Client: The target is a bacterial Roadblock/LC7 domain-containing protein: MTFLVFLAYYFIMPFEKLLKDLVEKIDAKGAILLDWEGESVVHYGTIDEYDLKVLGAYQVIILNHFKNVRNRDNIKYFQMKFSDSVIQFLPINNDYYVFLFFQNKESAPRAFHNLQQVVDVFAREIA

The starting binder is a nanobody: QVQLVESGGGLVQPGRSLRLSCAASGYLYGYLGKAWYRQAPGKQRELVASIRLTGKTKYADSVKGRFTISRDNGKNTVYLQMNSLKPEDTAVYYCNVVREDYWGQGTQVTVSS

Folding the sequences together gives this model.
Amino acid sequence: MTFLVFLAYYFIMPFEKLLKDLVEKIDAKGAILLDWEGESVVHYGTIDEYDLKVLGAYQVIILNHFKNVRNRDNIKYFQMKFSDSVIQFLPINNDYYVFLFFQNKESAPRAFHNLQQVVDVFAREIA
Amino acid sequence: QVQLVESGGGLVQPGRSLRLSCAASGYLYGYLGKAWYRQAPGKQRELVASIRLTGKTKYADSVKGRFTISRDNGKNTVYLQMNSLKPEDTAVYYCNVVREDYWGQGTQVTVSS
């Protein structure tokens, strides 16, 4: 158990730094790498850790709901704009997703561009 | 706009060691998998070693047990530790991003008496 947890942490650390660089580059509040069940693999941000994880898990639930309604159609990404914030949610592959949370709505195109680049890095390096 | 800078080459006697460095510049390029290649005069460029972001490595059979590829934790630098050098290791060594066609200037390694 402890040895496996250590190995998983050691291999995950570069992905946390990748999220850190993304969050800092676009001045976001948080980012999180999620598995297919909505569980956090790695996260980074100034937002409370519990809040970020809950927000991320809800995005996976929402995605799964849309998959059920649309039957076999593949959602490429989605974005939600709130009064004071924006979320962007992109699949990496069938097993992983990235969620990004930020407050500067004017940054949304720049945020999306950078998020796509990070998703490409995850896709190339996880496979 | 990827720039890869190799360093650490030189002239050494057989049996000695060298450590090559590959520094990458660019926002995300430090996270991409890296590989060392080498090209001797009149020969094709060949893979020497590669390392993924996950730490997974591959080596050419001719260097297994003698060379070790490593990367700085989350930093933009990859290393090739070359031990027990042989004249056959004489080549220009290049660092590249895996699956990319970006090449640095290379660094000359010469193993000779």
């Amino acid at each position: 158990m402890t040895f496996l947890v250590f190995l998983a942490y050691y291999f995950i650390m570069p992905f946390e730094k990748l999220l850190k660089d993304l969050v800092e580059k676009i001045d976001a509040k948080g980012a999180i790498l999620l598995d297919w069940e909505g569980e956090s693999v790695v996260h980074y941000g100034t937002i409370d850790e519990y809040d970020l994880k809950v927000l991320g898990a809800y995005q996976v639930i929402i995605l799964n709901h849309f998959k059920n309604v649309r039957n076999r159609d593949n959602i490429k990404y989605f974005q939600m704009k709130f009064s004071d914030s924006v979320i962007q949610f992109l699949p990496i592959n069938n097993d992983y997703y990235v969620f990004l949370f930020f407050q500067n709505k004017e940054s949304a195109p720049r945020a999306f561009h950078n998020l796509q680049q990070v998703v490409d890095v995850f896709a190339r390096e996880i496979a | 706009q990827v720039q890869l800078v190799e360093s650490g080459g030189g002239l050494v006697q057989p049996g000695r060691s060298l450590r090559l460095s590959c520094a990458a510049s660019g926002y995300l390029y430090g996270y991409l998998g890296k590989a060392w290649y080498r090209q001797a005069p009149g020969k094709q460029r060949e893979l020497v070693a590669s390392i993924r972001l996950t730490g997974k490595t591959k080596y050419a059979d001719s260097v297994k047990g003698r060379f070790t590829i490593s990367r700085d934790n989350g930093k933009n630098t990859v290393y090739l530790q070359m031990n027990s050098l042989k004249p056959e290791d004489t080549a220009v060594y290049y660092c590249n991003v895996v699956r990319e066609d970006y090449w640095g200037q290379g660094t000359q390694v010469t193993v000779s008496s």

How does it sit?

Consultant: Every structure and outcome we discuss is inferred by computation, not measured. Numbering is sequential along each chain, without an antibody scheme.

The nanobody lies across helices from both ends of the target. In CDR1, Tyr27 rests on target Lys25, Leu28 and Leu32 cover the area around target Val121, and Tyr31 hydrogen-bonds to target Lys17 and Asp21. In CDR2, Leu53 and Thr54 meet target Phe15. The backbones of binder Gly33 and Leu53 bond to target Glu125, and CDR3's Glu100 forms a salt bridge with target Arg124. Each step is compared with the incumbent, the best design so far.

Client: What about tyrosine 27 to proline with arginine 52 to lysine?

Consultant: Predicted binding is weaker. Tyr27 lies against target Lys25 and Arg52 bonds to the backbone of target Arg124 and Glu125, but the variant cannot be placed reliably. Either edit could be responsible.

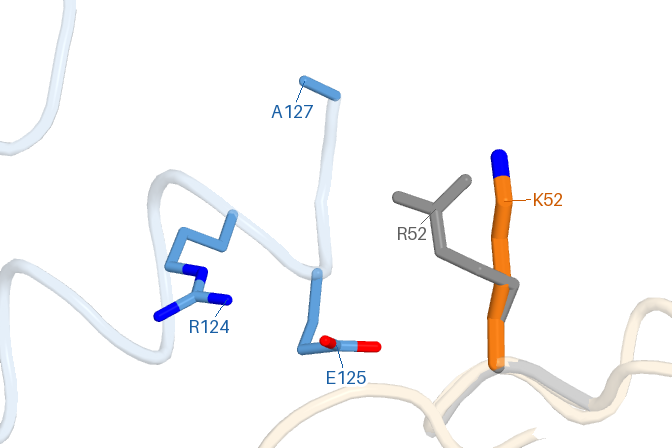
Arginine 52 to lysine, overlaid on the earlier pose near target Arg124 and Glu125, with the old side chain gray, the new orange and target residues blue. These views use one predicted model apiece and draw its polar contacts as dashes; some don't hold up in repeat predictions, and the text doesn't count them.

Client: And tyrosine 27 to phenylalanine?

Consultant: That is predicted to be damaging. The ring beside target Lys25 loses only its hydroxyl, yet the pose becomes uncertain. The contacts do not explain why.

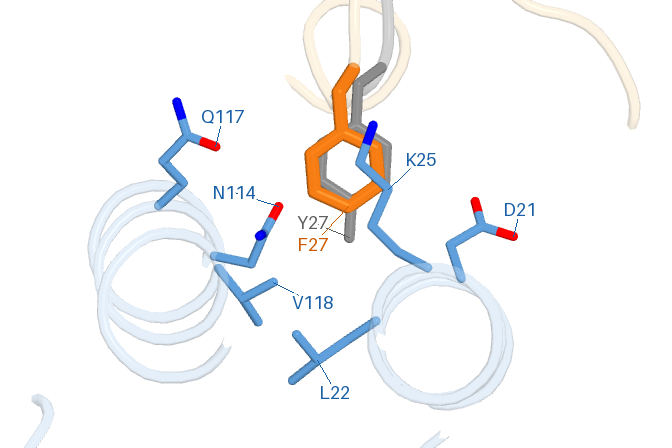
Tyrosine 27 to phenylalanine, near target Asp21, Lys25 and Asn114.

Client: Leucine 32 to phenylalanine?

Consultant: Predicted affinity is lower, so the starting design stays. Leucine sits against target Val121 and Arg124; with phenylalanine, there is no dependable pose to interpret.

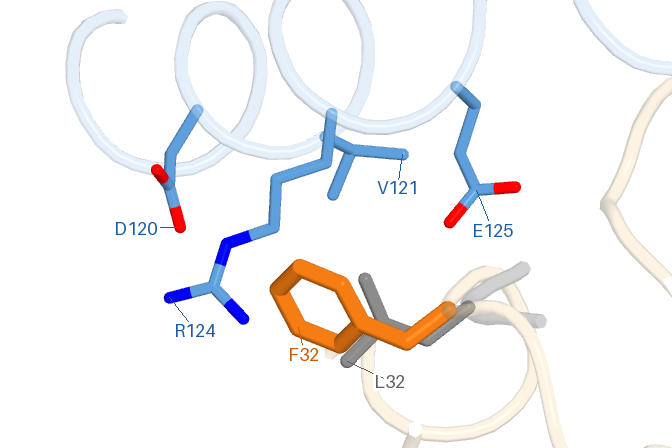
Leucine 32 to phenylalanine, beside target Asp120, Val121 and Arg124.

Client: How about glycine 55 to methionine, in CDR2?

Consultant: It is predicted to be advantageous and makes a new incumbent. Glycine has no lasting target contact, whereas methionine just grazes target Tyr10. A flexible, nonpolar chain may suit that aromatic ring, though so light a touch is thin evidence.

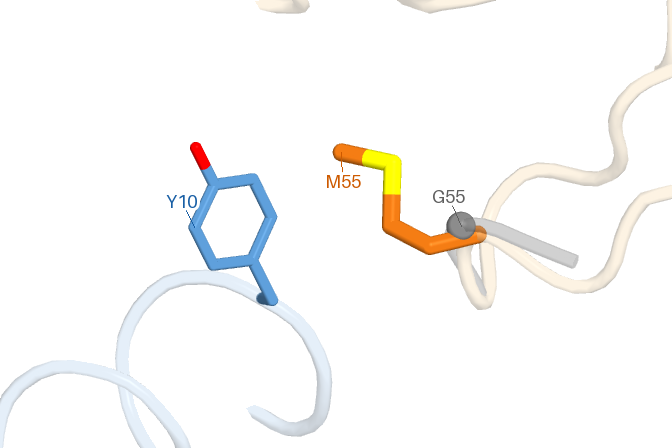
Glycine 55 to methionine, with target Tyr10.

Client: What does leucine 32 to tyrosine do?

Consultant: Predicted binding is stronger, and the edit is kept. In the incumbent, leucine touches only target Val121. Tyrosine retains that contact, leans on target Arg124 and hydrogen-bonds to target Asp120. The contrast with phenylalanine suggests that the hydroxyl matters, although that earlier variant lacks Met55.

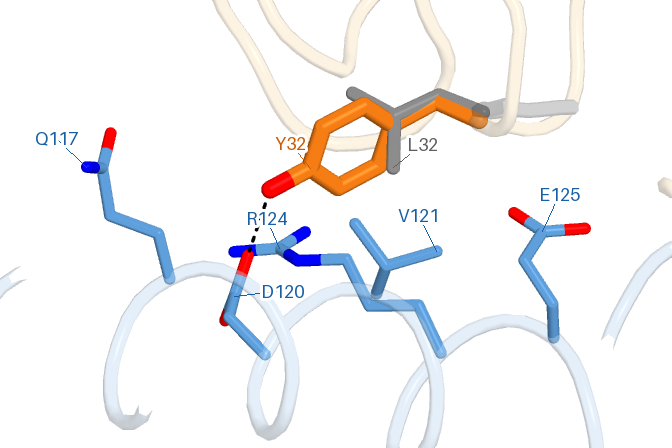
Leucine 32 to tyrosine, beside target Asp120, Val121 and Arg124.

Client: And arginine 99 to glycine, in CDR3?

Consultant: It is predicted to be tolerated, with affinity about level, so the incumbent stands. Arg99 lies against target Arg124 and bonds to it through its own backbone, but also brings two positive charges together. Glycine gives up both contact and repulsion, which may cancel out.

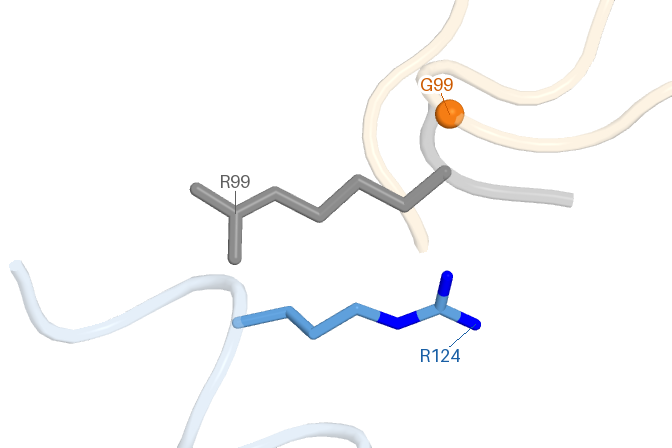
Arginine 99 to glycine, with target Arg124.

Client: Tyrosine 31 to phenylalanine with threonine 54 to valine?

Consultant: The pair lowers predicted affinity and is dropped. Phe31 still touches target Lys17 and Leu18, but loses the hydrogen bonds to their backbones and to the side chains of target Lys17 and Asp21. Val54 keeps target Phe15 and loses Phe11, while binder Arg52 gains contact with target Glu125. The missing tyrosine hydroxyl is a plausible cause, but this step does not isolate it.

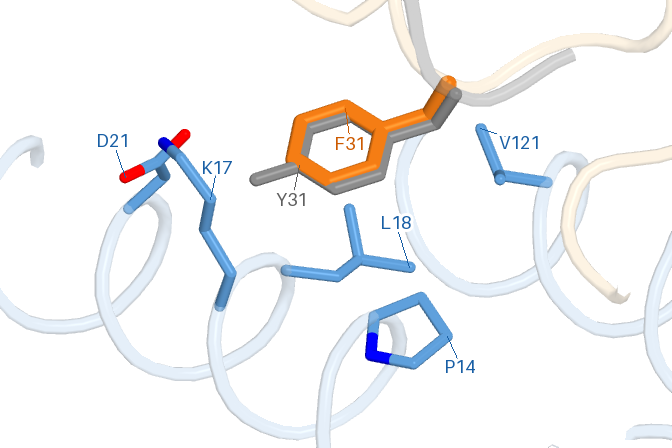
Tyrosine 31 to phenylalanine, among target Lys17, Leu18 and Asp21.

Client: What about glycine 30 to isoleucine with arginine 99 to glycine?

Consultant: Predicted affinity is higher, and both carry forward. Ile30 brushes target Lys17, where glycine has no stable contact, and Gly99 only skims target Arg124. Binder Tyr27 gains a hydrogen bond to target Asn114 and Tyr31 settles against target Asp21, while Leu28 leaves target Val121 and Arg52 loses its bond to target Arg124. Since Gly99 alone is neutral, Ile30 appears to make the difference in this pairing, perhaps by stiffening CDR1.

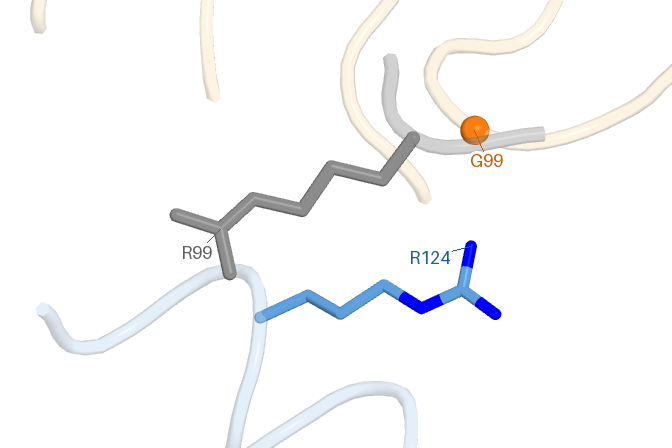
Arginine 99 to glycine, next to target Arg124.

Client: Tyrosine 27 to lysine with glycine 33 to leucine?

Consultant: Together they are predicted to be severely damaging. The incumbent's Tyr27 meets target Lys25 and Asn114, and its Gly33 backbone bonds to target Glu125; the variant has no trustworthy placement. Lysine may repel target Lys25, and leucine may crowd the backbone bond.

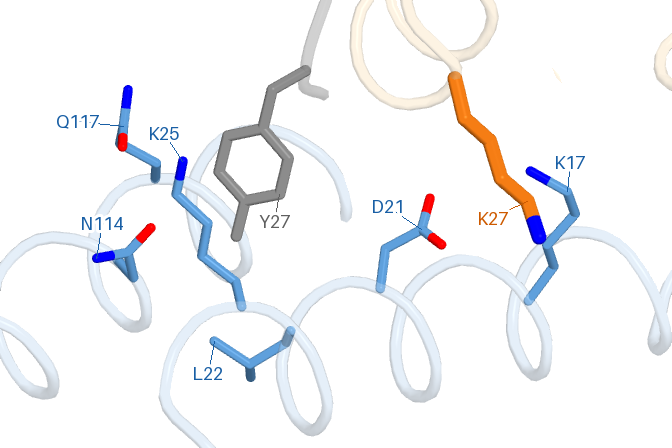
Tyrosine 27 to lysine, overlaid on the earlier pose near target Lys25 and Asn114.

Client: And tyrosine 27 to arginine with valine 98 to alanine?

Consultant: Predicted binding is much weaker. Arg27 preserves the contacts with target Lys25 and Asn114, and Ala98 in CDR3 preserves valine's backbone bond to target Arg124. However, arginine puts a positive charge beside that lysine. Repulsion is a reasonable inference, though losing valine may also contribute.

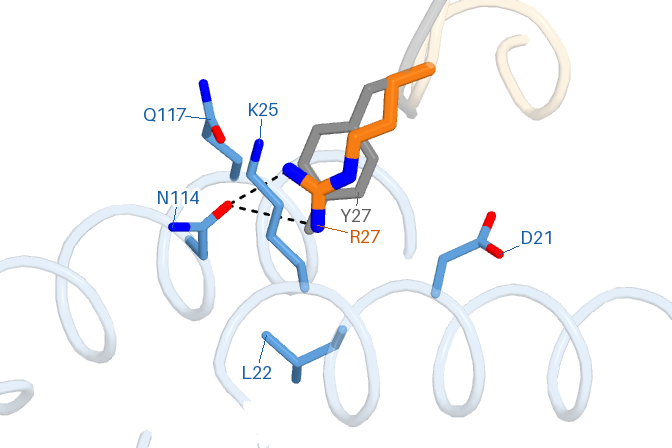
Tyrosine 27 to arginine, near target Asp21, Lys25 and Asn114.

Client: What happens with tyrosine 31 to glutamine?

Consultant: Predicted affinity is far lower. Tyrosine both hydrogen-bonds and fits against the patch formed by target Lys17, Leu18 and Asp21, while glutamine yields no convincing pose. Its amide can form hydrogen bonds, but probably cannot replace the ring's reach and surface.

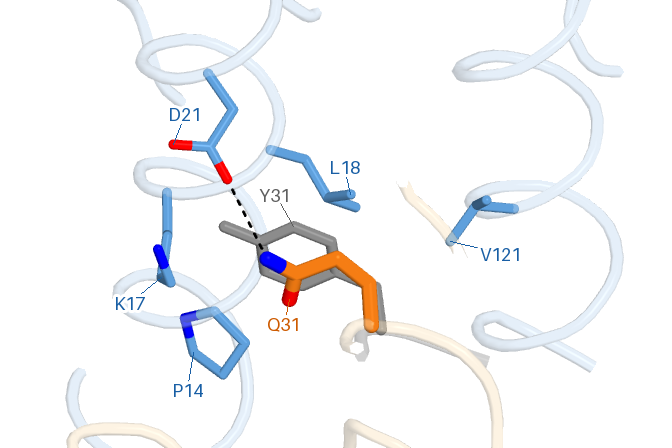
Tyrosine 31 to glutamine, among target Lys17, Leu18 and Asp21.

Client: Tyrosine 31 to phenylalanine with glycine 33 to lysine?

Consultant: This step is predicted to be highly damaging, and the pose is unresolved. Phenylalanine lacks the hydroxyl for bonding to target Lys17 and Asp21. Lysine might seem to complement target Glu125, but Gly33 engages it through the backbone, and a side chain could obstruct that approach.

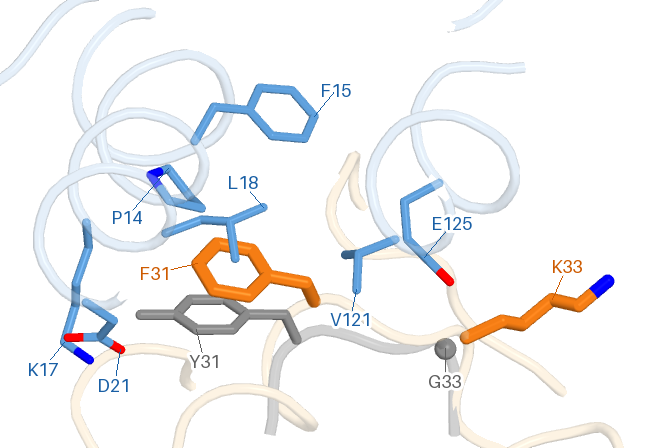
Tyrosine 31 to phenylalanine and glycine 33 to lysine, overlaid on the earlier pose near target Lys17, Asp21 and Glu125.

Client: How about tyrosine 32 to arginine with arginine 52 to lysine?

Consultant: Much weaker binding is predicted, in a different pose. In the incumbent, Tyr32 bonds to target Asp120 and Arg52 to the backbone of target Ala127. Now Arg32 pairs with target Asp95, and Lys52 with target Asp35, Glu37 and Glu39. New salt bridges need not mean improvement when they belong to another site.

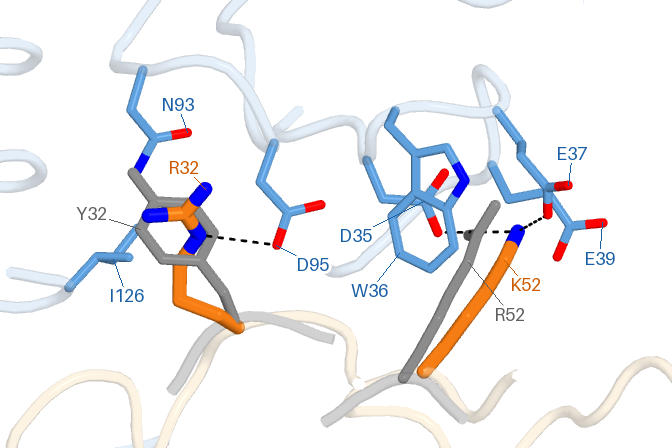
Tyrosine 32 to arginine and arginine 52 to lysine, with the binders superimposed near target Asp35, Glu37, Glu39 and Asp95.

Client: Leucine 53 to phenylalanine with glycine 99 to tyrosine?

Consultant: Predicted affinity is sharply lower. Leu53 nestles against target Pro14, Phe15 and Glu125, and Gly99 lightly meets target Arg124. With both rings added, no reliable arrangement emerges; either may be too bulky.

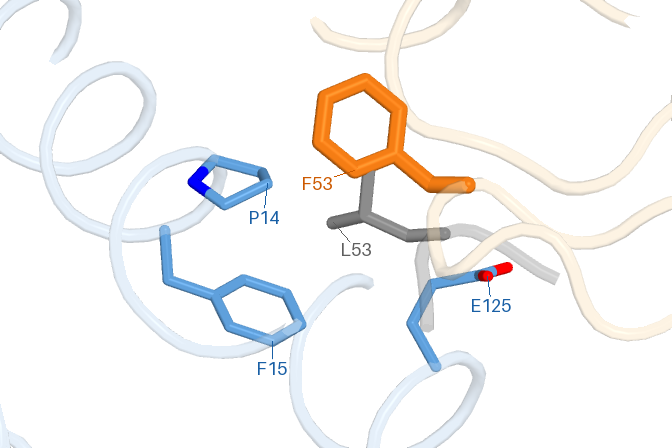
Leucine 53 to phenylalanine, beside target Pro14, Phe15 and Glu125.

Client: Tyrosine 27 to phenylalanine with leucine 53 to valine?

Consultant: The pair is predicted to be advantageous and joins the incumbent. Phe27 loses the bond to target Asn114 but lies against target Asp21 as well as Lys25. Val53 retains leucine's contacts, and binder Arg52 now rests on target Glu125. The smaller valine may let CDR2 sit more snugly. Still, Phe27 alone is predicted to damage the starting design, so its success here may depend on valine or on the intervening edits.

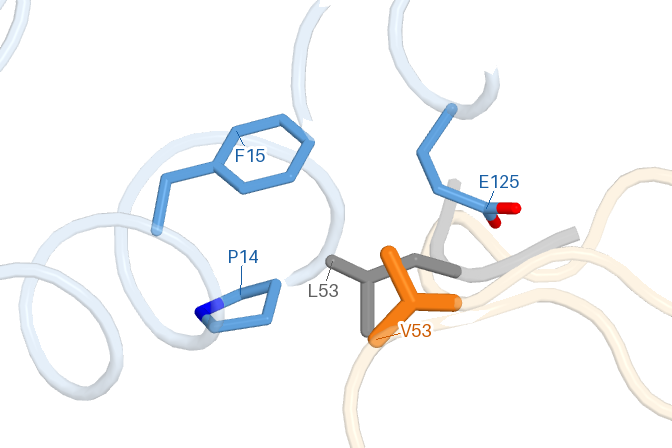
Leucine 53 to valine, beside target Pro14, Phe15 and Glu125.

Client: And glycine 33 to aspartate?

Consultant: Predicted binding is far weaker, so glycine stays. Its backbone bonds to target Glu125, whereas the variant finds no credible pose. Charge repulsion may contribute, but variants containing leucine or lysine here also fare badly, suggesting a shortage of room.

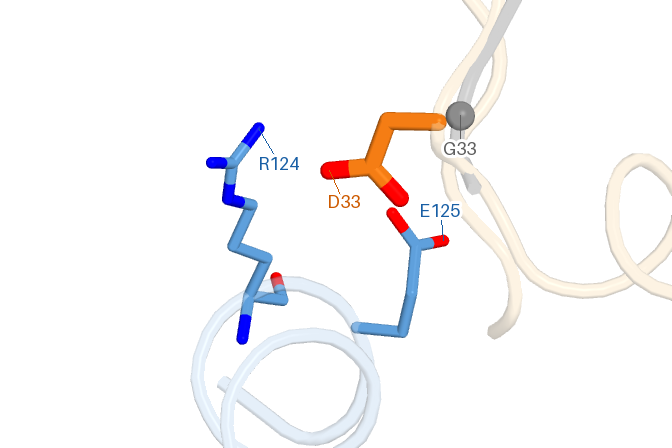
Glycine 33 to aspartate, overlaid on the earlier pose near target Arg124 and Glu125.

Client: Which design comes out best?

Consultant: The one carrying Phe27, Ile30, Tyr32, Val53, Met55 and Gly99. Its interface is confidently modelled, and its predicted binding is far stronger than the starting design's: QVQLVESGGGLVQPGRSLRLSCAASGFLYIYYGKAWYRQAPGKQRELVASIRVTMKTKYADSVKGRFTISRDNGKNTVYLQMNSLKPEDTAVYYCNVVGEDYWGQGTQVTVSS

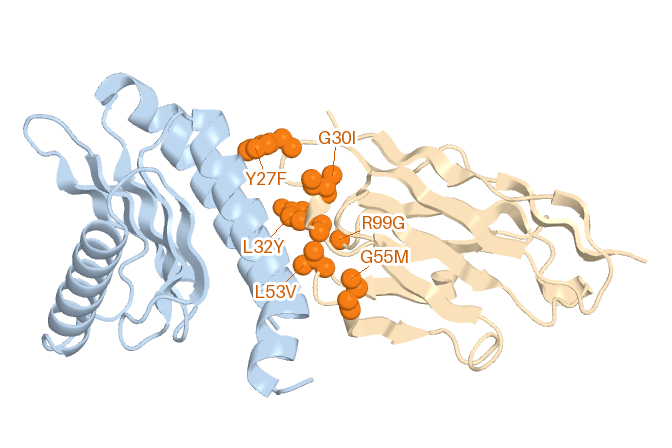
The whole final complex, with the target pale blue, the binder pale orange and side chains that differ from the start as orange spheres.

Client: So what does this target want from a binder?

Consultant: The predictions favor hydroxyl-bearing rings in CDR1: Tyr31 for target Lys17, Leu18 and Asp21, and Tyr32 for target Asp120, Val121 and Arg124. Nearby, they favor an uncharged ring at binder position 27 against target Lys25, isoleucine at 30 paired with glycine at 99, and glycine at 33, whose backbone meets target Glu125.

In CDR2, they favor a compact aliphatic residue at 53 against target Pro14 and Phe15, and methionine at 55 by target Tyr10. Binder Leu28, Arg52 and Thr54 add contacts, and Val98 and Glu100 hold target Arg124, though none of these is varied alone.

They argue against replacing Tyr31 or adding a side chain at binder position 33. On the less certain evidence of paired edits, they also discourage positive charge at 27 or 32, lysine at 52, and bulky rings at 53 and 99.